# Tuning a minibinder against a DnaA N-terminal domain protein

The target is a DnaA N-terminal domain-containing protein from Orientia tsutsugamushi. Its site is mostly helical, with aromatic and aliphatic side chains among charged ones. All structures and binding outcomes here come from computation, not measurement.

Target sequence: MRYELCIATILNSYKLYHLMNQNKLLIAQRSIKKVVQQQISDEDYLSELSKELGSNSILFKVRKYILQHYKYEQVIDKIWFSELENVNEDNVNKKIFIKALTSFEDSYIKSNYKPILEHAFEAQGFSFELVKFIAS

Starting binder, 70 residues in three helices: NEEQEEINAAITEILIVIAEILLSIAKNRGSSHKIIKHIKQLLYVLENDKLDEDQIEQISSELKYALDKI

Modelled complex:
């Protein structure tokens, strides 16, 4: 049963097959995609992030803390943390409400990064909650 | 067991190829940011996590959803 879903995804790829025919060069470029990417320094990365979010943004401070203190890779920040949205701040209780871009991201972060995010927010003087819906 | 782990790794490699093709097509067609990001996240998981059968099934379902949305 489990492999049937994987195989069904492959067998239902006749839609993908037709899309591939429209984009024949994309298949040949797969090996080129493995070429080593030049990574910018963490300092340059954080400088760009500071300009994007503002140096006083709680999300900037939290993402910076994770990169610098826990030595997490830039790719983890780009894939999992870059789309987090600060949707509400409770300054009385020092709590930040964060929304992920997708439900898959929400579930993955809760399973794999929640303690790191909790610690990074606490280092900034806050707790956080990852929410799917905001009533306002 | 070792045989099941080898099968899971082989399926994971097939799903990586599918996700890479899907990402390339989605970018070329100008699919939404949300869908493109979703595919990137699935590709990250496929490339970086050791997946069991339940996780492979979940990822396959997510790739099918993404295929329907590009």
């Amino acid at each position: 049963m489990r492999y049937e879903l994987c195989i069904a995804t492959i067998l239902n790829s006749y839609k993908l097959y037709h899309l591939m025919n429209q984009n024949k060069l994309l298949i040949a470029q797969r090996s080129i995609k493995k070429v080593v990417q030049q990574q910018i320094s963490d300092e340059d990365y954080l400088s760009e992030l500071s300009k994007e979010l503002g140096s006083n943004s709680i999300l900037f401070k939290v993402r910076k803390y994770i990169l610098q203190h826990y030595k997490y890779e830039q790719v983890i920040d780009k894939i999992w943390f870059s789309e987090l949205e600060n949707v509400n701040e409770d300054n009385v209780n020092k709590k930040i409400f964060i929304k992920a871009l997708t439900s898959f991201e929400d579930s993955y972060i809760k399973s794999n990064y929640k303690p790191i995010l909790e610690h990074a927010f606490e280092a900034q003087g806050f707790s956080f909650e990852l929410v799917k819906f905001i009533a306002s | 067991n070792e045989e099941q782990e080898e099968i899971n790794a082989a399926i994971t490699e097939i799903l990586i190829v599918i996700a890479e093709i899907l990402l390339s097509i989605a970018k070329n067609r100008g699919s939404s940011h949300k869908i493109i990001k979703h595919i990137k996240q699935l590709l990250y998981v496929l490339e970086n996590d050791k997946l069991d059968e339940d996780q492979i099934e979940q990822i396959s379902s997510e790739l099918k959803y993404a295929l329907d949305k590009i």

Binder helix 2 lies against target I79, W80, F104 and Y108. Helix 1 reaches target Y3 and L19, while helix 3 touches target C6, L16 and F104. Each variant is made from, and compared with, the best design so far, called the reference.

## 1. I7L, L22F and Y44M

Do I7L, L22F and Y44M make the binder bind better? No, predicted binding is far worse.

In the reference, binder I7 rests on target Y3, binder L22 grazes target L16, and binder Y44 lies against target V75, I76, I79 and W80. The variant cannot be placed reliably, so its contacts are unknown. Losing the ring at 44 may hurt, but no mutation can be blamed individually.

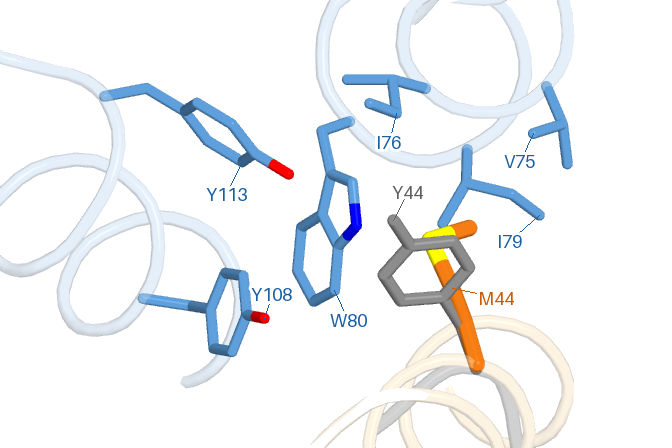
Y44M overlaid on the earlier pose near target I76, I79, W80 and Y108, with the old side chain gray, the new one orange and target residues blue. Dashes in these pictures mark polar contacts in a single prediction; a bond that most other predictions lack is treated as absent in the text.

## 2. I18L, K34S and I59W

Would you expect I18L, K34S and I59W to help engagement? No, they are predicted to hinder it badly.

Binder position 18 loses its light touch on target I10 and L16, and S34 only skims target T102, where lysine packed. Binder W59 still meets target F104, but binder V45 no longer does. The bulky tryptophan may disturb packing there, though the three effects cannot be separated.

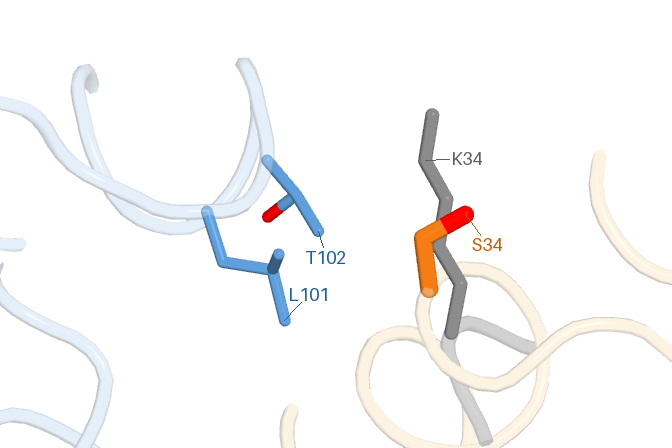
K34S beside target L101 and T102.

## 3. H38E

What verdict would you give H38E? Unfavourable: modelled binding goes down.

H38, on helix 2, packs against target F104, whereas glutamate hardly reaches it or target T102. Binder I59 also loses F104, and new helix 3 contacts with target R2 and Y3 apparently do not compensate. A carboxylate is probably a poor neighbour for this nonpolar ring.

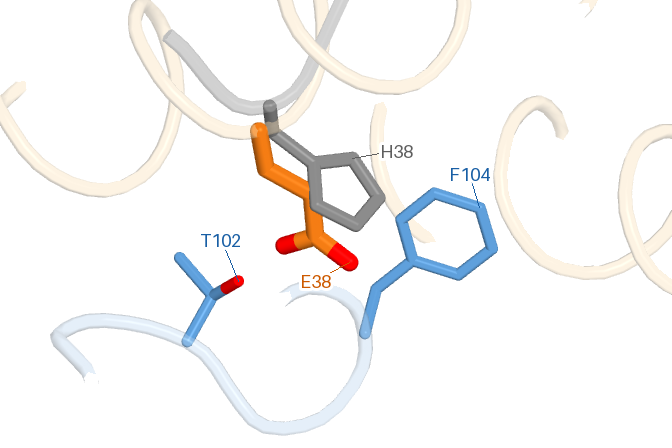
H38E beside target T102 and F104.

## 4. E47R

Is E47R worth pursuing? Not for binding, which is predicted to stay about the same.

Binder E47, on helix 2, forms a salt bridge with the target's K34. Arginine gives that up and finds no lasting partner, suggesting the bridge contributes little.

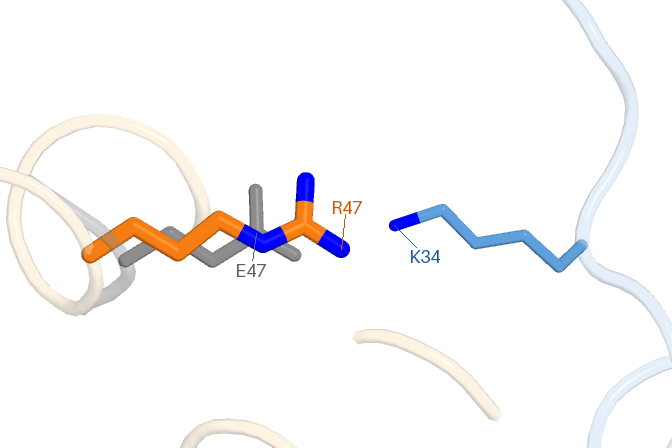
E47R beside target K34.

## 5. L67F

Where does L67F stand relative to the reference? About level in predicted binding.

Near the end of helix 3, L67 touches target K15 and L16 and makes a backbone hydrogen bond to K15. Phenylalanine keeps only L16, which binder L22 now also packs against. The gain may offset the losses.

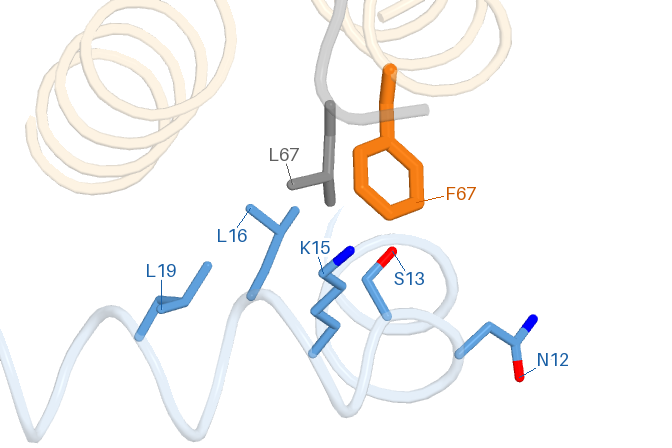
L67F near target K15, L16 and L19.

## 6. N28Q

Does N28Q improve binding? No, computed binding barely moves.

N28, on helix 1, only brushes target N23. The longer glutamine hydrogen bonds to it and leans on target L26. These added contacts bring no clear benefit, perhaps because the hydrogen bond merely replaces one with water.

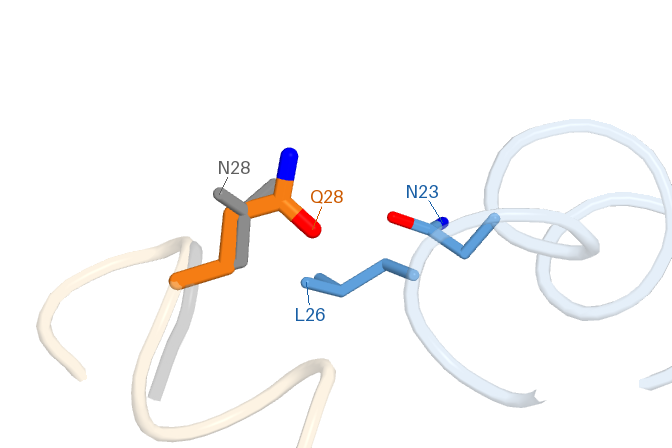
N28Q beside target N23 and L26.

## 7. I7R, Y44W and E57A

Would you expect I7R, Y44W and E57A to help the binder engage? Yes, they are predicted to help, and this variant becomes the reference.

On helix 2, W44 keeps target I76, I79 and W80 and trades V75 for Y108. Binder R7 has less contact with target Y3 than isoleucine did, and position 57 stays in only light contact. Elsewhere, binder L15, I56 and K64 gain packing against target I7, Y3 and I10, respectively. A larger ring plausibly suits the aromatic patch, but the credit belongs to the trio.

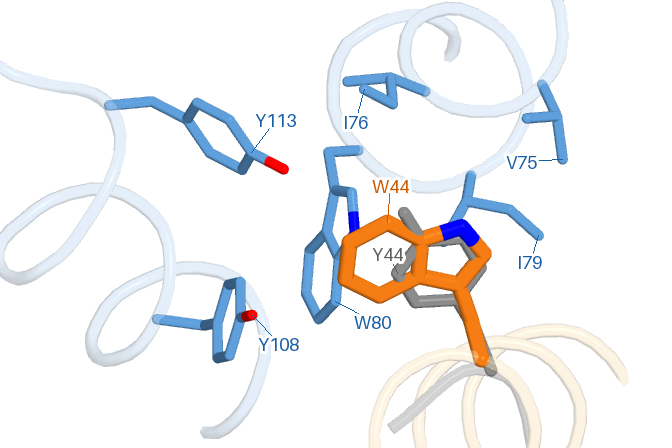
Y44W among target V75, I76, I79, W80 and Y108.

## 8. I18V

What is the verdict on I18V? Neutral: predicted binding is essentially flat.

In the new reference, I18 on helix 1 sits against target I10 and L11. The shorter valine just grazes them, while binder L67 gains packing against target K15. A small trim seems tolerable here.

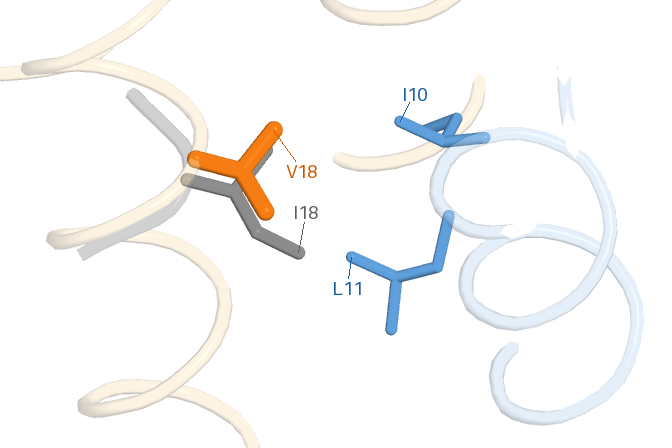
I18V beside target I10 and L11.

## 9. R7E, R29V and L67E

Is the combination of R7E, R29V and L67E worth pursuing? Not for modelled binding, which is roughly unchanged.

Binder E7 swaps a faint touch on target Y3 for a salt bridge with target R2. Binder V29 lets go of target L19, binder E67 leaves target K15 and L16, and helix 1 loses contacts with target Y3 and I7. Either the bridge compensates or those contacts matter little.

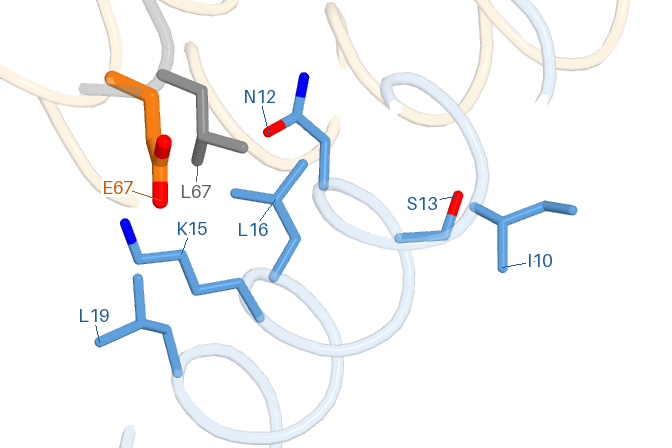
L67E near target I10, K15, L16 and L19.

## 10. I59M

Where does I59M stand against the reference? Roughly level, by prediction.

I59, on helix 3, rests on target F104, while methionine makes only glancing contact. Helix 1 also loses contacts with target Y3, L19 and L26. A flexible hydrophobic side chain may still cover enough of the ring.

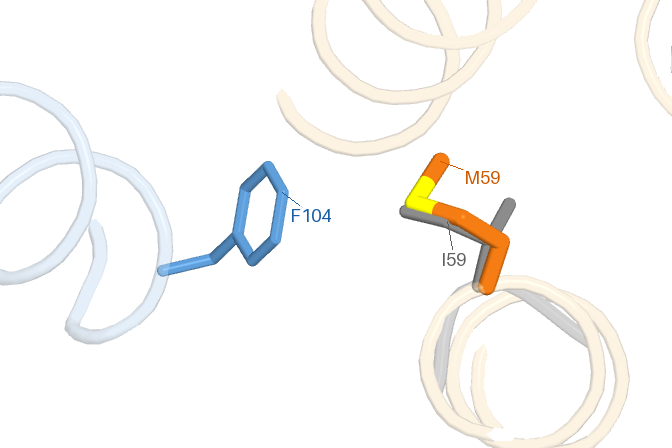
I59M beside target F104.

## 11. H38M

Does H38M make binding stronger? No, it is predicted to stay much the same.

Binder position 38 shifts from target F104 to T102, and binder N8 loses its hydrogen bond to target Y3. Since glutamate hurt in the earlier reference, its charge looks a likelier problem than the loss of histidine's ring.

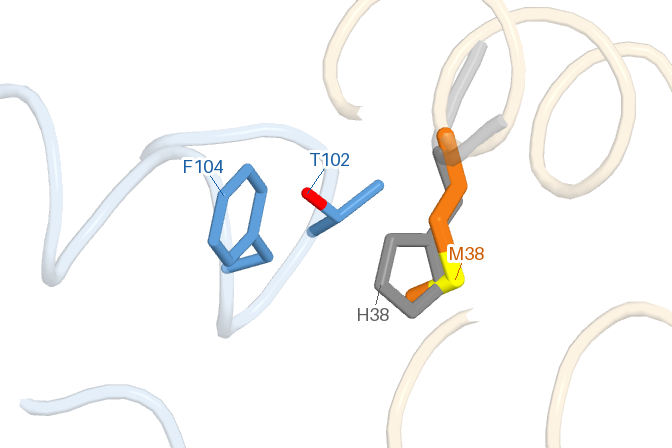
H38M beside target T102 and F104.

## 12. R29V

Would you expect R29V alone to help? No, modelled engagement seems unaffected.

R29, on helix 1, lies against target L19, whereas valine merely skims target N23. As in variant 9, the arginine's contact appears dispensable.

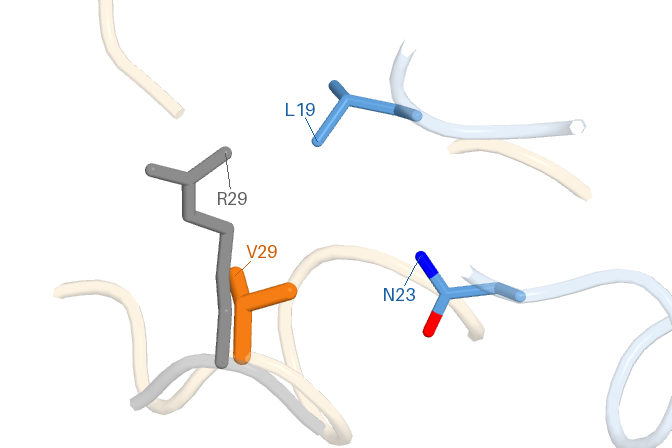
R29V beside target L19 and N23.

## 13. I59T

What verdict does I59T earn? Strongly unfavourable: predicted binding falls a long way.

Unlike isoleucine, threonine has no stable contact with target F104. Helix 1 also loses contacts with target Y3, N23 and I27, and binder R29 comes close to the similarly charged target K15. Given that methionine is tolerated, threonine is probably too small and polar for this position.

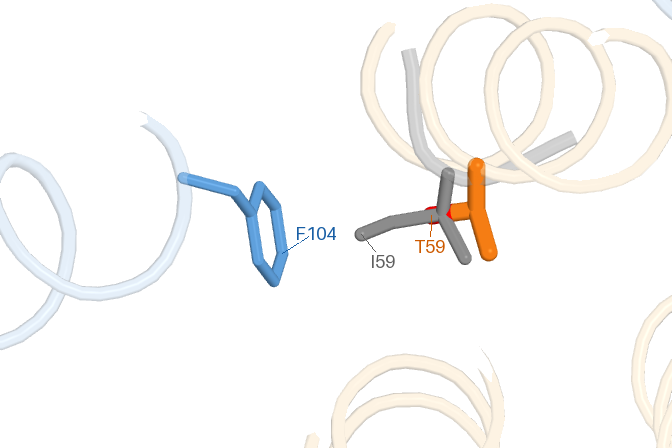
I59T beside target F104.

## 14. V17E, A57E and S60Q

Is a variant with V17E, A57E and S60Q worth pursuing? Not for binding, which is computed to be about the same.

Binder position 17 goes from brushing target R30 to hydrogen bonding with target Y3. On helix 3, position 57 loses its faint contacts and position 60 moves from target C6 to L11. Binder I21 and L67 gain contacts while N8 and I11 lose some, so the changes may cancel.

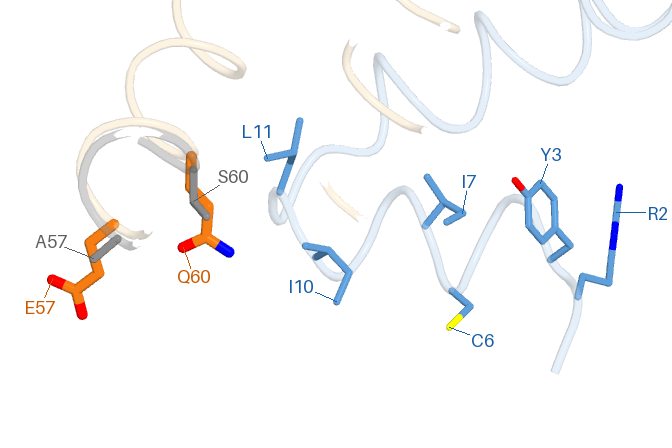
S60Q and A57E near target R2, Y3, C6 and L11.

## 15. Q41A

Where does Q41A stand relative to the reference? Ahead in predicted binding, so it becomes the new reference.

Q41, on helix 2, touches target I79, W80, F104 and E105, and hydrogen bonds to E105 and the I79 backbone. Alanine keeps just the packing against W80 and E105. However, binder H38 now hydrogen bonds to target E105 and packs against T102, amid other shifts in contacts. Glutamine may crowd this spot, or its bonds may not repay the cost of shedding water.

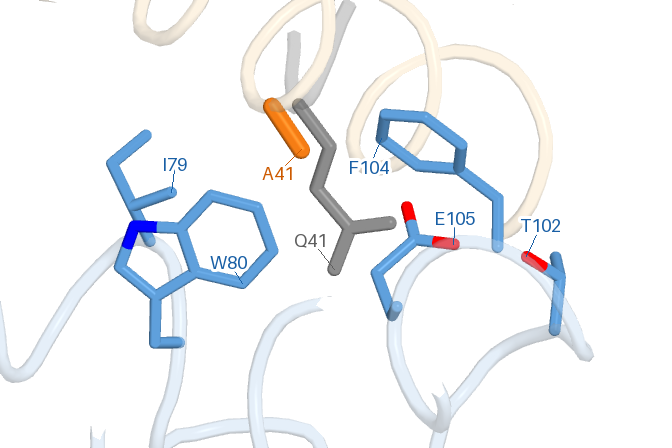
Q41A among target I79, W80, T102, F104 and E105.

## 16. K34E, A41Q and K64Q

Do K34E, A41Q and K64Q make the binder bind better? No, predicted binding is much worse.

Binder Q41 regains its old contacts, while binder H38 loses target T102 and E105. Binder E34 and Q64 barely reach surfaces where the lysines packed, at target L101 and around target I10, respectively. Undoing Q41A probably explains part of the drop, and the lysine replacements may add to it. None of these mutations is kept.

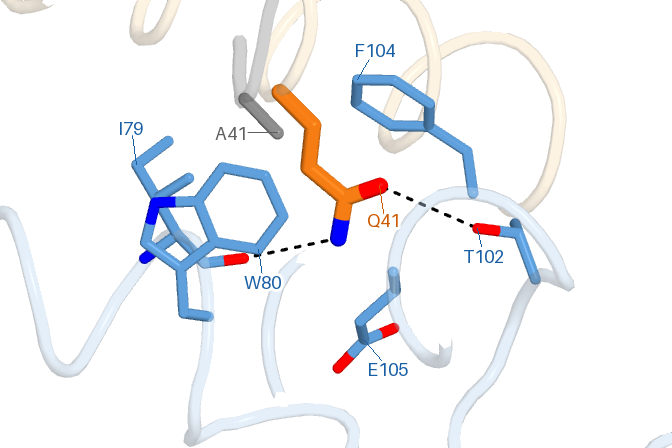
A41Q among target I79, W80, T102, F104 and E105.

## What this target wants

The best design is variant 15, which carries I7R, Q41A, Y44W and E57A. It has a confidently modelled interface and is predicted to bind far better than the start.

Final sequence: NEEQEERNAAITEILIVIAEILLSIAKNRGSSHKIIKHIKALLWVLENDKLDEDQIAQISSELKYALDKI

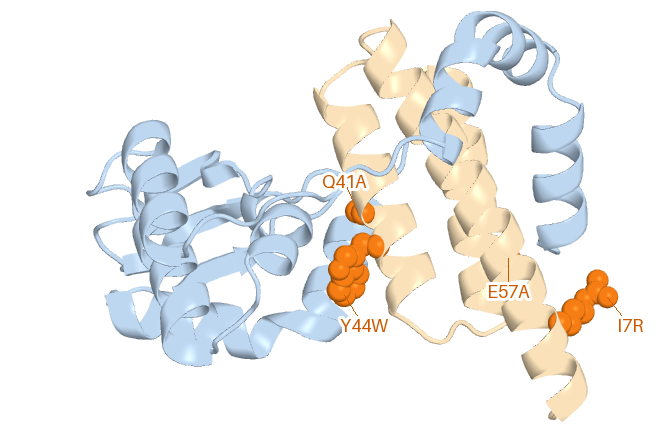
The final complex, with the target pale blue, the binder pale orange and side chains that differ from the start as orange spheres.

The predictions favour close, largely nonpolar packing around target W80, F104 and Y108. On the binder, that means a small alanine at 41 and a sizeable hydrophobic residue, isoleucine or methionine, at 59. Tryptophan at 44 belongs to an improved combination, though it is never tested alone. Histidine or methionine serves at 38, with only histidine modelled alongside A41. Binder L42 and V45 complete this patch, and K34 and K64 are sensible to retain.

The predictions disfavour glutamate at 38, threonine at 59 and glutamine at 41. The single mutations at binder positions 18, 28, 29, 47 and 67 make little difference, suggesting that fit at the aromatic patch matters more than adding contacts elsewhere.